A phenylalanine on a helix of the target, a PqqD family protein from Streptomyces, marks the site examined here, where a 64-residue minibinder lies across helices and loops. Every structure is computed, and each statement about binding describes the predicted quality of an interface, untested by experiment.

Target sequence: MSVRDDRHRRPQRAWTRTGDPRHWQLIVQEHPVFGDDRLSLTARGVFAQITAVPVGEVFTASTLAAGTDDDVSVVQAGLAELETHGYLEEAAR

Starting binder: SNKSPAQLRFISLVYEILEELSGIISPEEREIIEKKLKEPYLSAKDAYDIIERFLNTVRKYRNQ

In silico complex, binder last:
């Protein structure tokens, strides 16, 4: 059980992607994520949405789910899958 | 429109890829993708379906 002392500030888990934006266009065609059978289809779709985010820009489950019909919890689960398998890193605060 | 900034960026990326693939993607595949982009909402699974269609297009071209 993890205890969070900043419950009133409710920590917002935030993420960044890495790499060159031009490299991401090529990587979408060839990126290992899209052939990784450990990932759900939702997690692969979340990664696809992330490819459009500029390098260095922070995103969250809430910002990715905004304007979609996905529950934020579904997007959060996809982000967690991606982090677990090494495709994302949590942004520094 | 009701689309978020993140959704607009993804849609823009998809149109860039469609332009790059214009010589090899079928009109039918392009229409399917464009129709998805015009829906009020674009889910994560929709985003993956679009990318998968791009990947399949490239794979078929490479195998010709």
């Amino acid at each position: 059980m993890s205890v969070r002392d900043d419950r009133h500030r409710r920590p917002q888990r935030a993420w960044t992607r890495t790499g060159d934006p031009r490299h991401w266009q090529l990587i979408v065609q060839e990126h290992p994520v899209f052939g990784d059978d450990r990932l759900s289809l939702t997690a692969r779709g979340v990664f696809a949405q992330i490819t459009a985010v500029p390098v260095g820009e922070v995103f969250t489950a809430s910002t990715l789910a905004a304007g979609t019909d996905d529950d934020v919890s579904v997007v959060q689960a996809g982000l967690a899958e991606l982090e677990t398998h090494g495709y994302l890193e949590e942004a520094a605060r | 429109s009701n689309k978020s900034p993140a959704q607009l960026r993804f849609i823009s990326l998809v149109y860039e890829i469609l332009e790059e693939l214009s010589g090899i993607i079928s009109p039918e595949e392009r229409e399917i993708i464009e129709k998805k982009l015009k829906e009020p909402y674009l889910s994560a699974k929709d985003a993956y379906d679009i990318i998968e269609r791009f990947l399949n297009t490239v794979r078929k071209y490479r195998n010709q």

That phenylalanine, target Phe34, initially meets Tyr48, Ile51 and Leu55 of the binder's third helix. The first helix runs past target Ala48, Gln49 and Ala52, while binder Ser4, Gln7 and Tyr41 meet the target loop spanning Ala66 to Asp70. Each round tests a mutation against the reference, the best design so far, and only improvements are carried forward.

Round 1 changes binder Leu42 to Phe, at a loop position that only grazes target Gln49, Gly67 and Thr68. Predicted binding is reduced. The ring merely brushes target Thr68 and Asp69, while binder Lys45 gains contact with target Leu41. These contacts do not explain the decline.

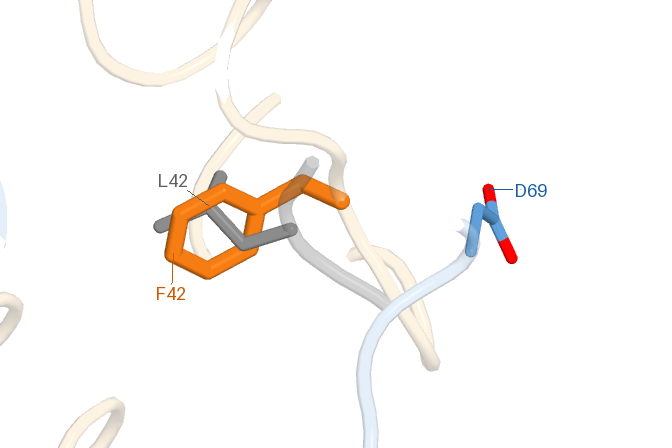
Leu42 to Phe near target Asp69, with the old side chain in gray, the new one in orange and target residues in blue. Each close-up shows one of several predicted models, with close polar atoms joined by dashes; a bond that most other predictions lack is treated as absent in the text.

Round 2 mutates binder Ala44 to Gln. This third-helix alanine rests against target Gly45 and Val46, and its backbone hydrogen-bonds to Asp70. The variant is a far poorer predicted binder and cannot be placed reliably on the target. Glycine lets helices approach closely, probably leaving too little room for glutamine.

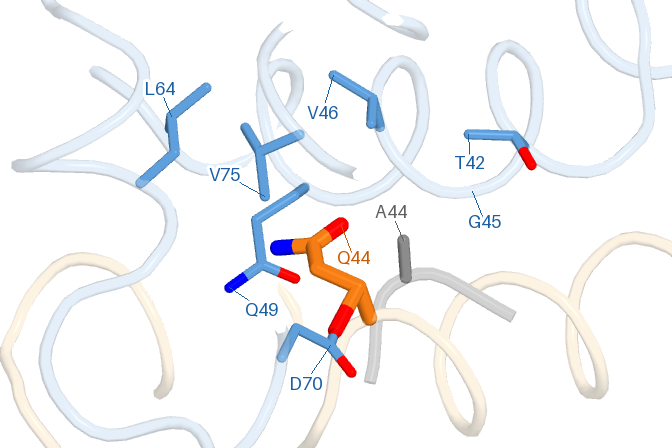
Ala44 to Gln, with target Gly45, Val46 and Asp70.

Round 3 takes binder Leu42 to Asn, replacing the leucine that skims target Gln49, Gly67 and Thr68. Computed binding goes down. Asn42 lies against target Thr68 and forms a main-chain hydrogen bond with Asp69, but binder Ser4, Gln7 and Phe10 lose their packing with target Ala66, Thr68 and Gln49, respectively. The local gain may come at the cost of unseating the first helix.

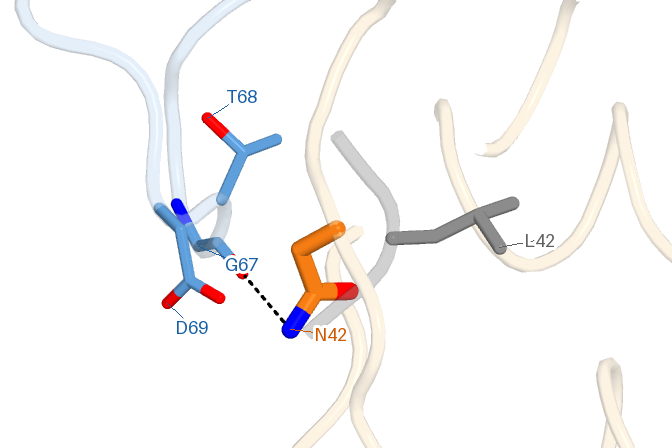
Leu42 to Asn beside target Gly67, Thr68 and Asp69.

In round 4 the mutation is binder Leu55 to Ile, where the third helix leans on target Phe34. Predicted binding is improved, and the variant becomes the reference. Ile55 keeps the Phe34 contact, and binder Ile17 now reaches target Trp24. The differently branched side chain may let both helices settle better against this hydrophobic surface.

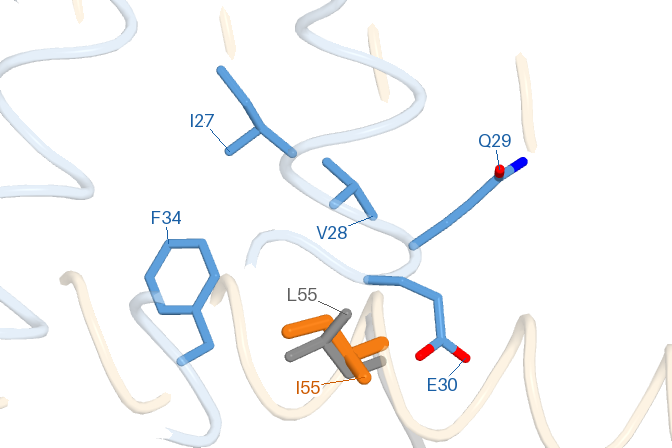
Leu55 to Ile, with target Ile27, Glu30 and Phe34.

Round 5 changes binder Phe10 to Thr, a first-helix position in contact with target Ala48 and Gln49. The variant scores far below the reference, and no dependable bound arrangement emerges. Threonine is presumably too small and polar to cover the surface that the ring buries.

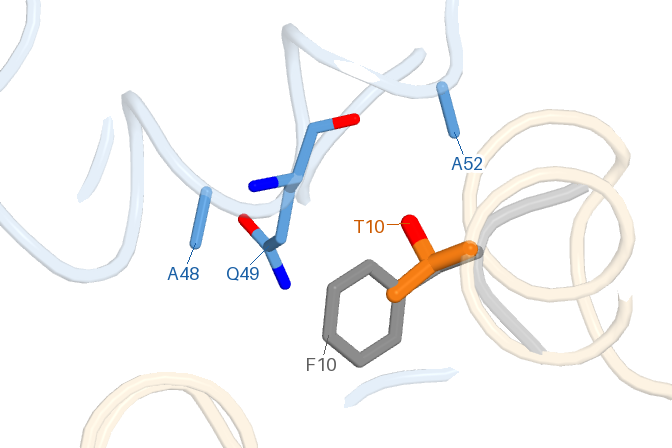
Phe10 to Thr, overlaid on the reference pose, with target Ala48, Gln49 and Ala52.

Round 6 tests binder Ser4 to Thr. The serine, just ahead of the first helix, touches target Ala66 and hydrogen-bonds to its backbone. Predicted binding is much weaker, and the binder's position becomes uncertain. Because threonine retains a hydroxyl, the likely difficulty is added bulk so close to the target backbone.

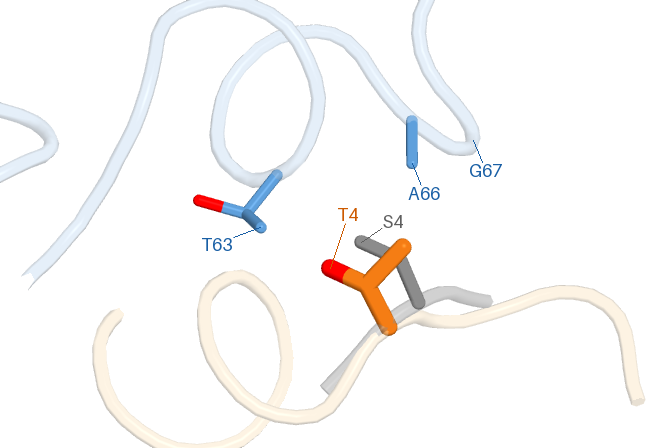
Ser4 to Thr near target Thr63, Ala66 and Gly67.

Round 7 mutates binder Arg9 to Tyr. In the starting complex this first-helix arginine lies along target Ala52 and Pro54 and forms a salt bridge with Glu57. Computed binding goes down sharply, leaving no trustworthy model of the complex. Tyrosine cannot supply the positive charge, which suggests that the salt bridge matters, although the rigid ring may also fit poorly.

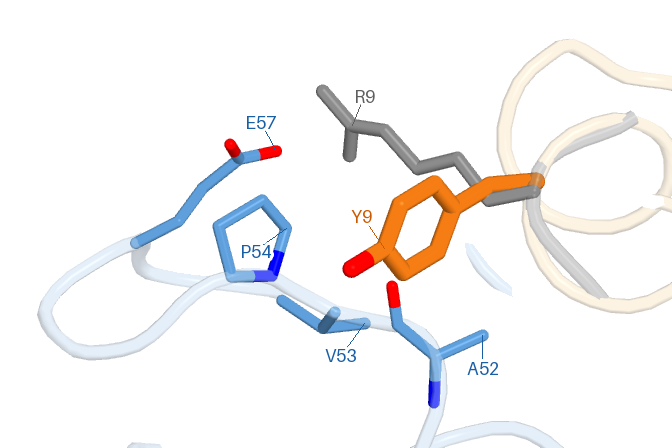
Arg9 to Tyr, overlaid on the reference pose, with target Ala52, Pro54 and Glu57.

Round 8 changes binder Arg59 to Asn, late in the third helix, where the arginine forms a salt bridge with target Glu30. The result is a poorer predicted binder. Asn59 has no lasting contact with the target, although binder Leu13 picks up target Ile27. Loss of the charge pair is the likely cost.

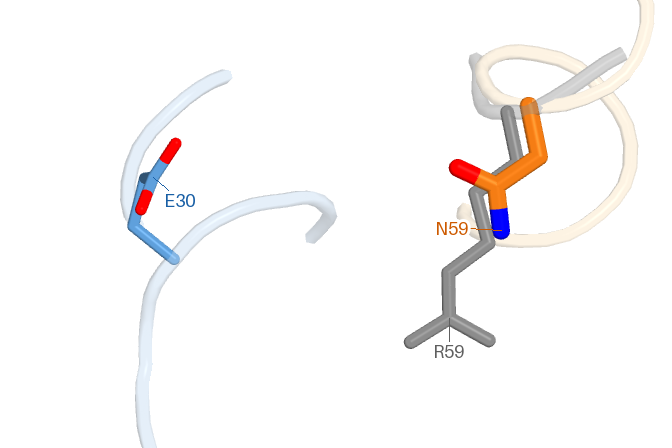
Arg59 to Asn opposite target Glu30.

Round 9 takes binder Ala47 to Leu, at a third-helix position in light contact with target Gly45, Ala48 and Gln49. Predicted binding is greatly reduced, and the variant finds no well-defined placement. Alanine's light contact probably reflects a narrow gap between helices that cannot hold leucine.

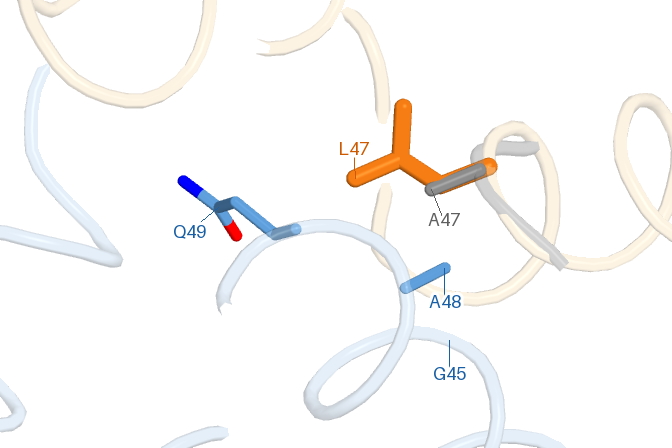
Ala47 to Leu facing target Gly45, Ala48 and Gln49.

Round 10 shortens binder Glu20 to Asp, where the first helix rests on target Trp24. Predicted binding is essentially unchanged, so Glu20 stays. Asp20 only grazes the tryptophan, while binder Arg59 gains packing with target Glu30. Either the Trp24 contact contributes little or the shifts offset each other.

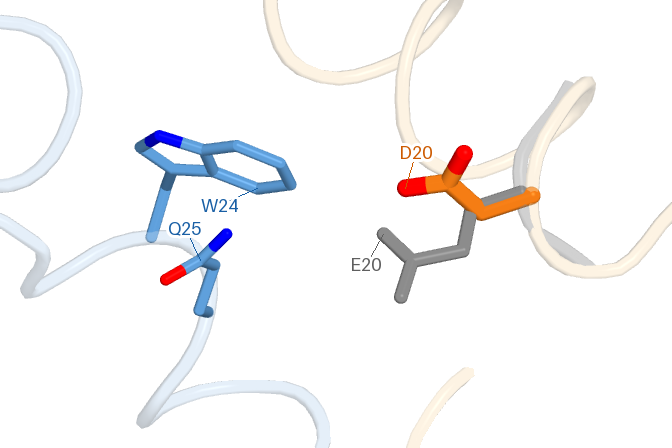
Glu20 to Asp near target Trp24 and Gln25.

In round 11 the mutation is binder Gln7 to Met, early in the first helix and against target Gly67 and Thr68. The variant scores far below the reference. Methionine contacts target Gln49 instead of the loop. The loop's polar backbone and threonine plausibly suit an amide better than a nonpolar side chain.

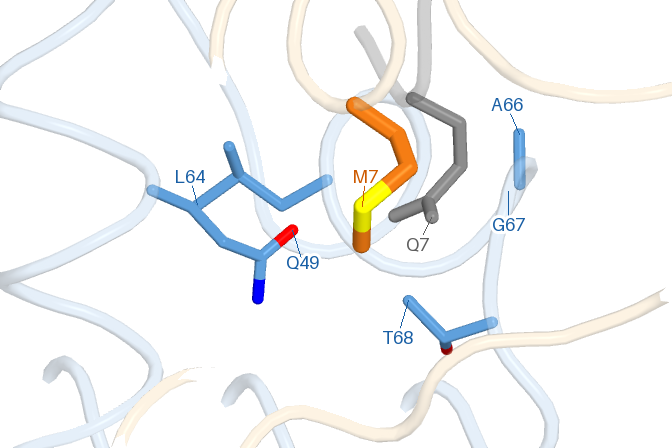
Gln7 to Met, with target Gln49, Gly67 and Thr68.

Round 12 changes binder Ile51 to Arg, midway along the third helix and against target Phe34 and Ala48. Predicted binding is far weaker. Arg51 touches target Ile27 and Phe34 and hydrogen-bonds to the Gln29 backbone, but leaves Ala48. Binder Ile55 shifts from target Phe34 to Gln29, binder Ile17 loses target Trp24, and binder Phe10 gains target Ala52. Accommodating a charge in this hydrophobic patch appears to disturb the surrounding packing.

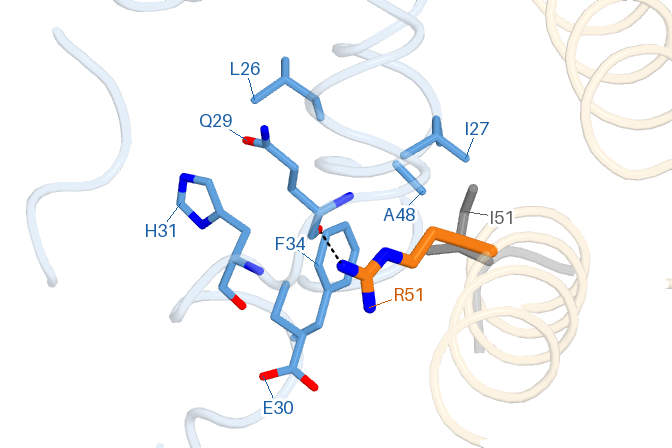
Ile51 to Arg among target Ile27, Gln29, Phe34 and Ala48.

Round 13 tests binder Ala44 to Val, at the alanine that meets target Gly45 and Val46 and bonds through its backbone to Asp70. Computed binding goes down steeply. Valine preserves these contacts and adds packing with Asp70, and the backbone of binder Leu42 gains a hydrogen bond to target Gln49. The contacts alone do not explain the loss, but together with the glutamine result it suggests a tight limit on size.

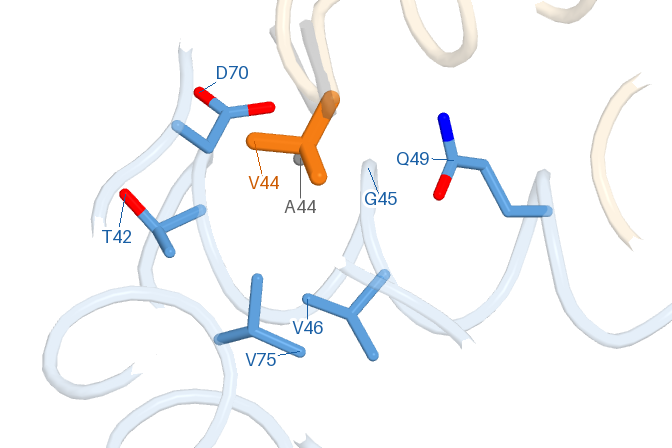
Ala44 to Val, with target Gly45, Val46, Gln49 and Asp70.

Round 14 mutates binder Ser4 to Met, replacing the serine hydrogen-bonded to the backbone of target Ala66. This is a much poorer predicted binder, with no reliable position on the target. Methionine lacks the hydroxyl and, like threonine, is larger than serine, so the position seems to need a very small side chain, probably a polar one.

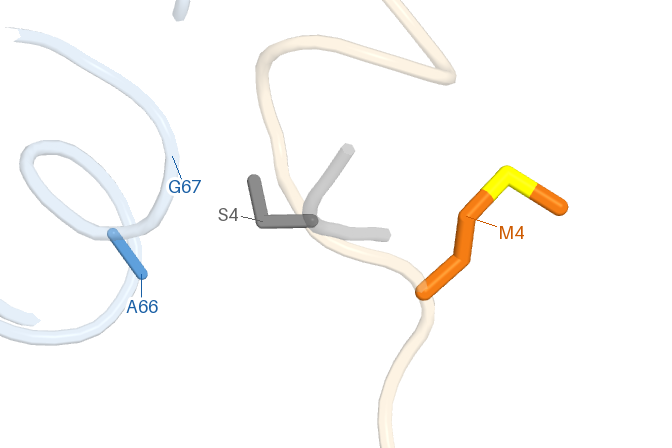
Ser4 to Met, overlaid on the reference pose, with target Ala66 and Gly67.

Round 15 changes binder Lys45 to Leu, near the start of the third helix, where the lysine just brushes target Thr42. Computed binding goes up, and Leu45 joins Ile55 in the reference. The leucine settles against target Leu41, probably extending the hydrophobic interface where a charged side chain offered little.

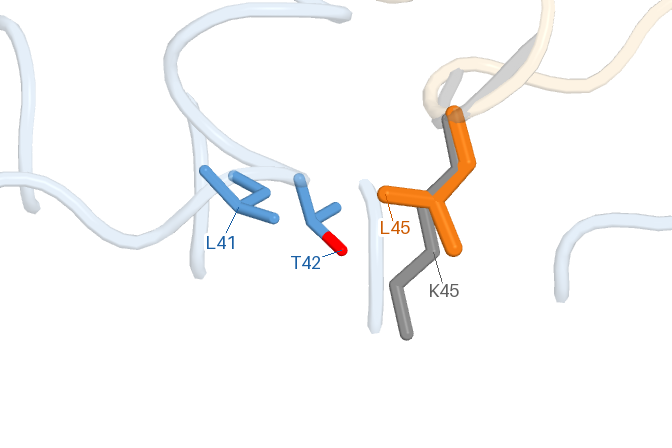
Lys45 to Leu beside target Leu41 and Thr42.

Round 16 takes binder Ile51 to Phe. In the current reference the isoleucine contacts target Ile27, Phe34 and Ala48. The variant is a better predicted binder and becomes the reference. Phe51 retains Phe34 and Ala48, though not Ile27, and binder Ala47 gains packing with target Gly45. Unlike arginine, the ring keeps the patch nonpolar, and aromatic packing with Phe34 may seat the helix more snugly.

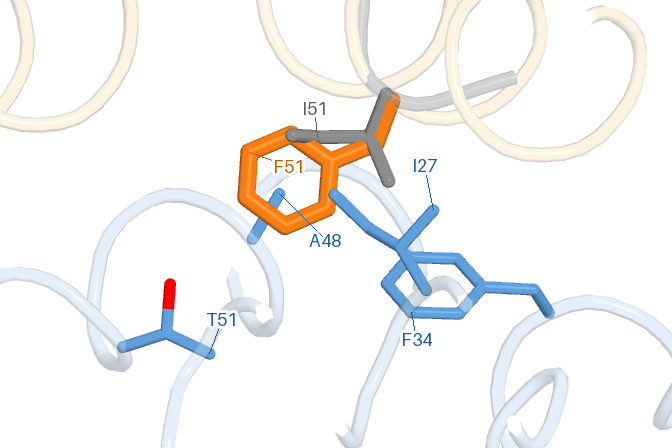
Ile51 to Phe among target Ile27, Phe34, Ala48 and Thr51.

Round 17 mutates binder Glu16 to Ser, at a first-helix position with only a glancing contact to target His23. The variant scores about level with the reference and is not retained. Ser16 makes no persistent target contact, consistent with a peripheral position.

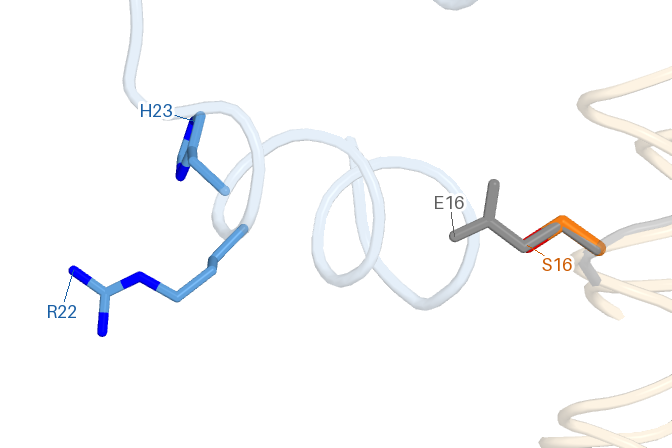
Glu16 to Ser near target Arg22 and His23.

The best design overall is that of round 16, which combines Leu55 to Ile, Lys45 to Leu and Ile51 to Phe. It is a far better predicted binder than the starting design, and its interface is modelled with confidence.

Final binder: SNKSPAQLRFISLVYEILEELSGIISPEEREIIEKKLKEPYLSALDAYDIFERFINTVRKYRNQ

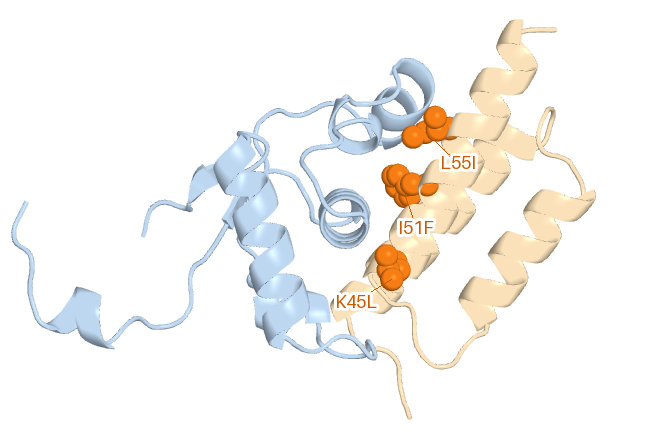
The final complex, with the target in pale blue, the binder in pale orange and the side chains that differ from the start as orange spheres.

Against this target, the predictions favor a third helix that presents large hydrophobic side chains to matching surfaces: binder Phe51 and Ile55 at target Phe34, and binder Leu45 and Tyr48 at target Leu41. Where that helix crosses target Gly45, they favor alanine at binder positions 44 and 47. On the first helix they favor an aromatic Phe10 over target Ala48, Gln49 and Ala52, with the polar Gln7 and the small Ser4 addressing the target loop from Ala66 to Thr68. Binder Arg9 and Arg59 supply positive partners for target Glu57 and Glu30, respectively, while binder positions 16 and 20 tolerate the shorter side chains tried.

The changes to avoid in the binder, as predicted, are added bulk at positions 4, 44 and 47, a positive charge at 51, and removal of the Phe10 ring, the Gln7 amide or either salt bridge. Leucine is also preferred to phenylalanine or asparagine at position 42, even though it has little direct contact with the target.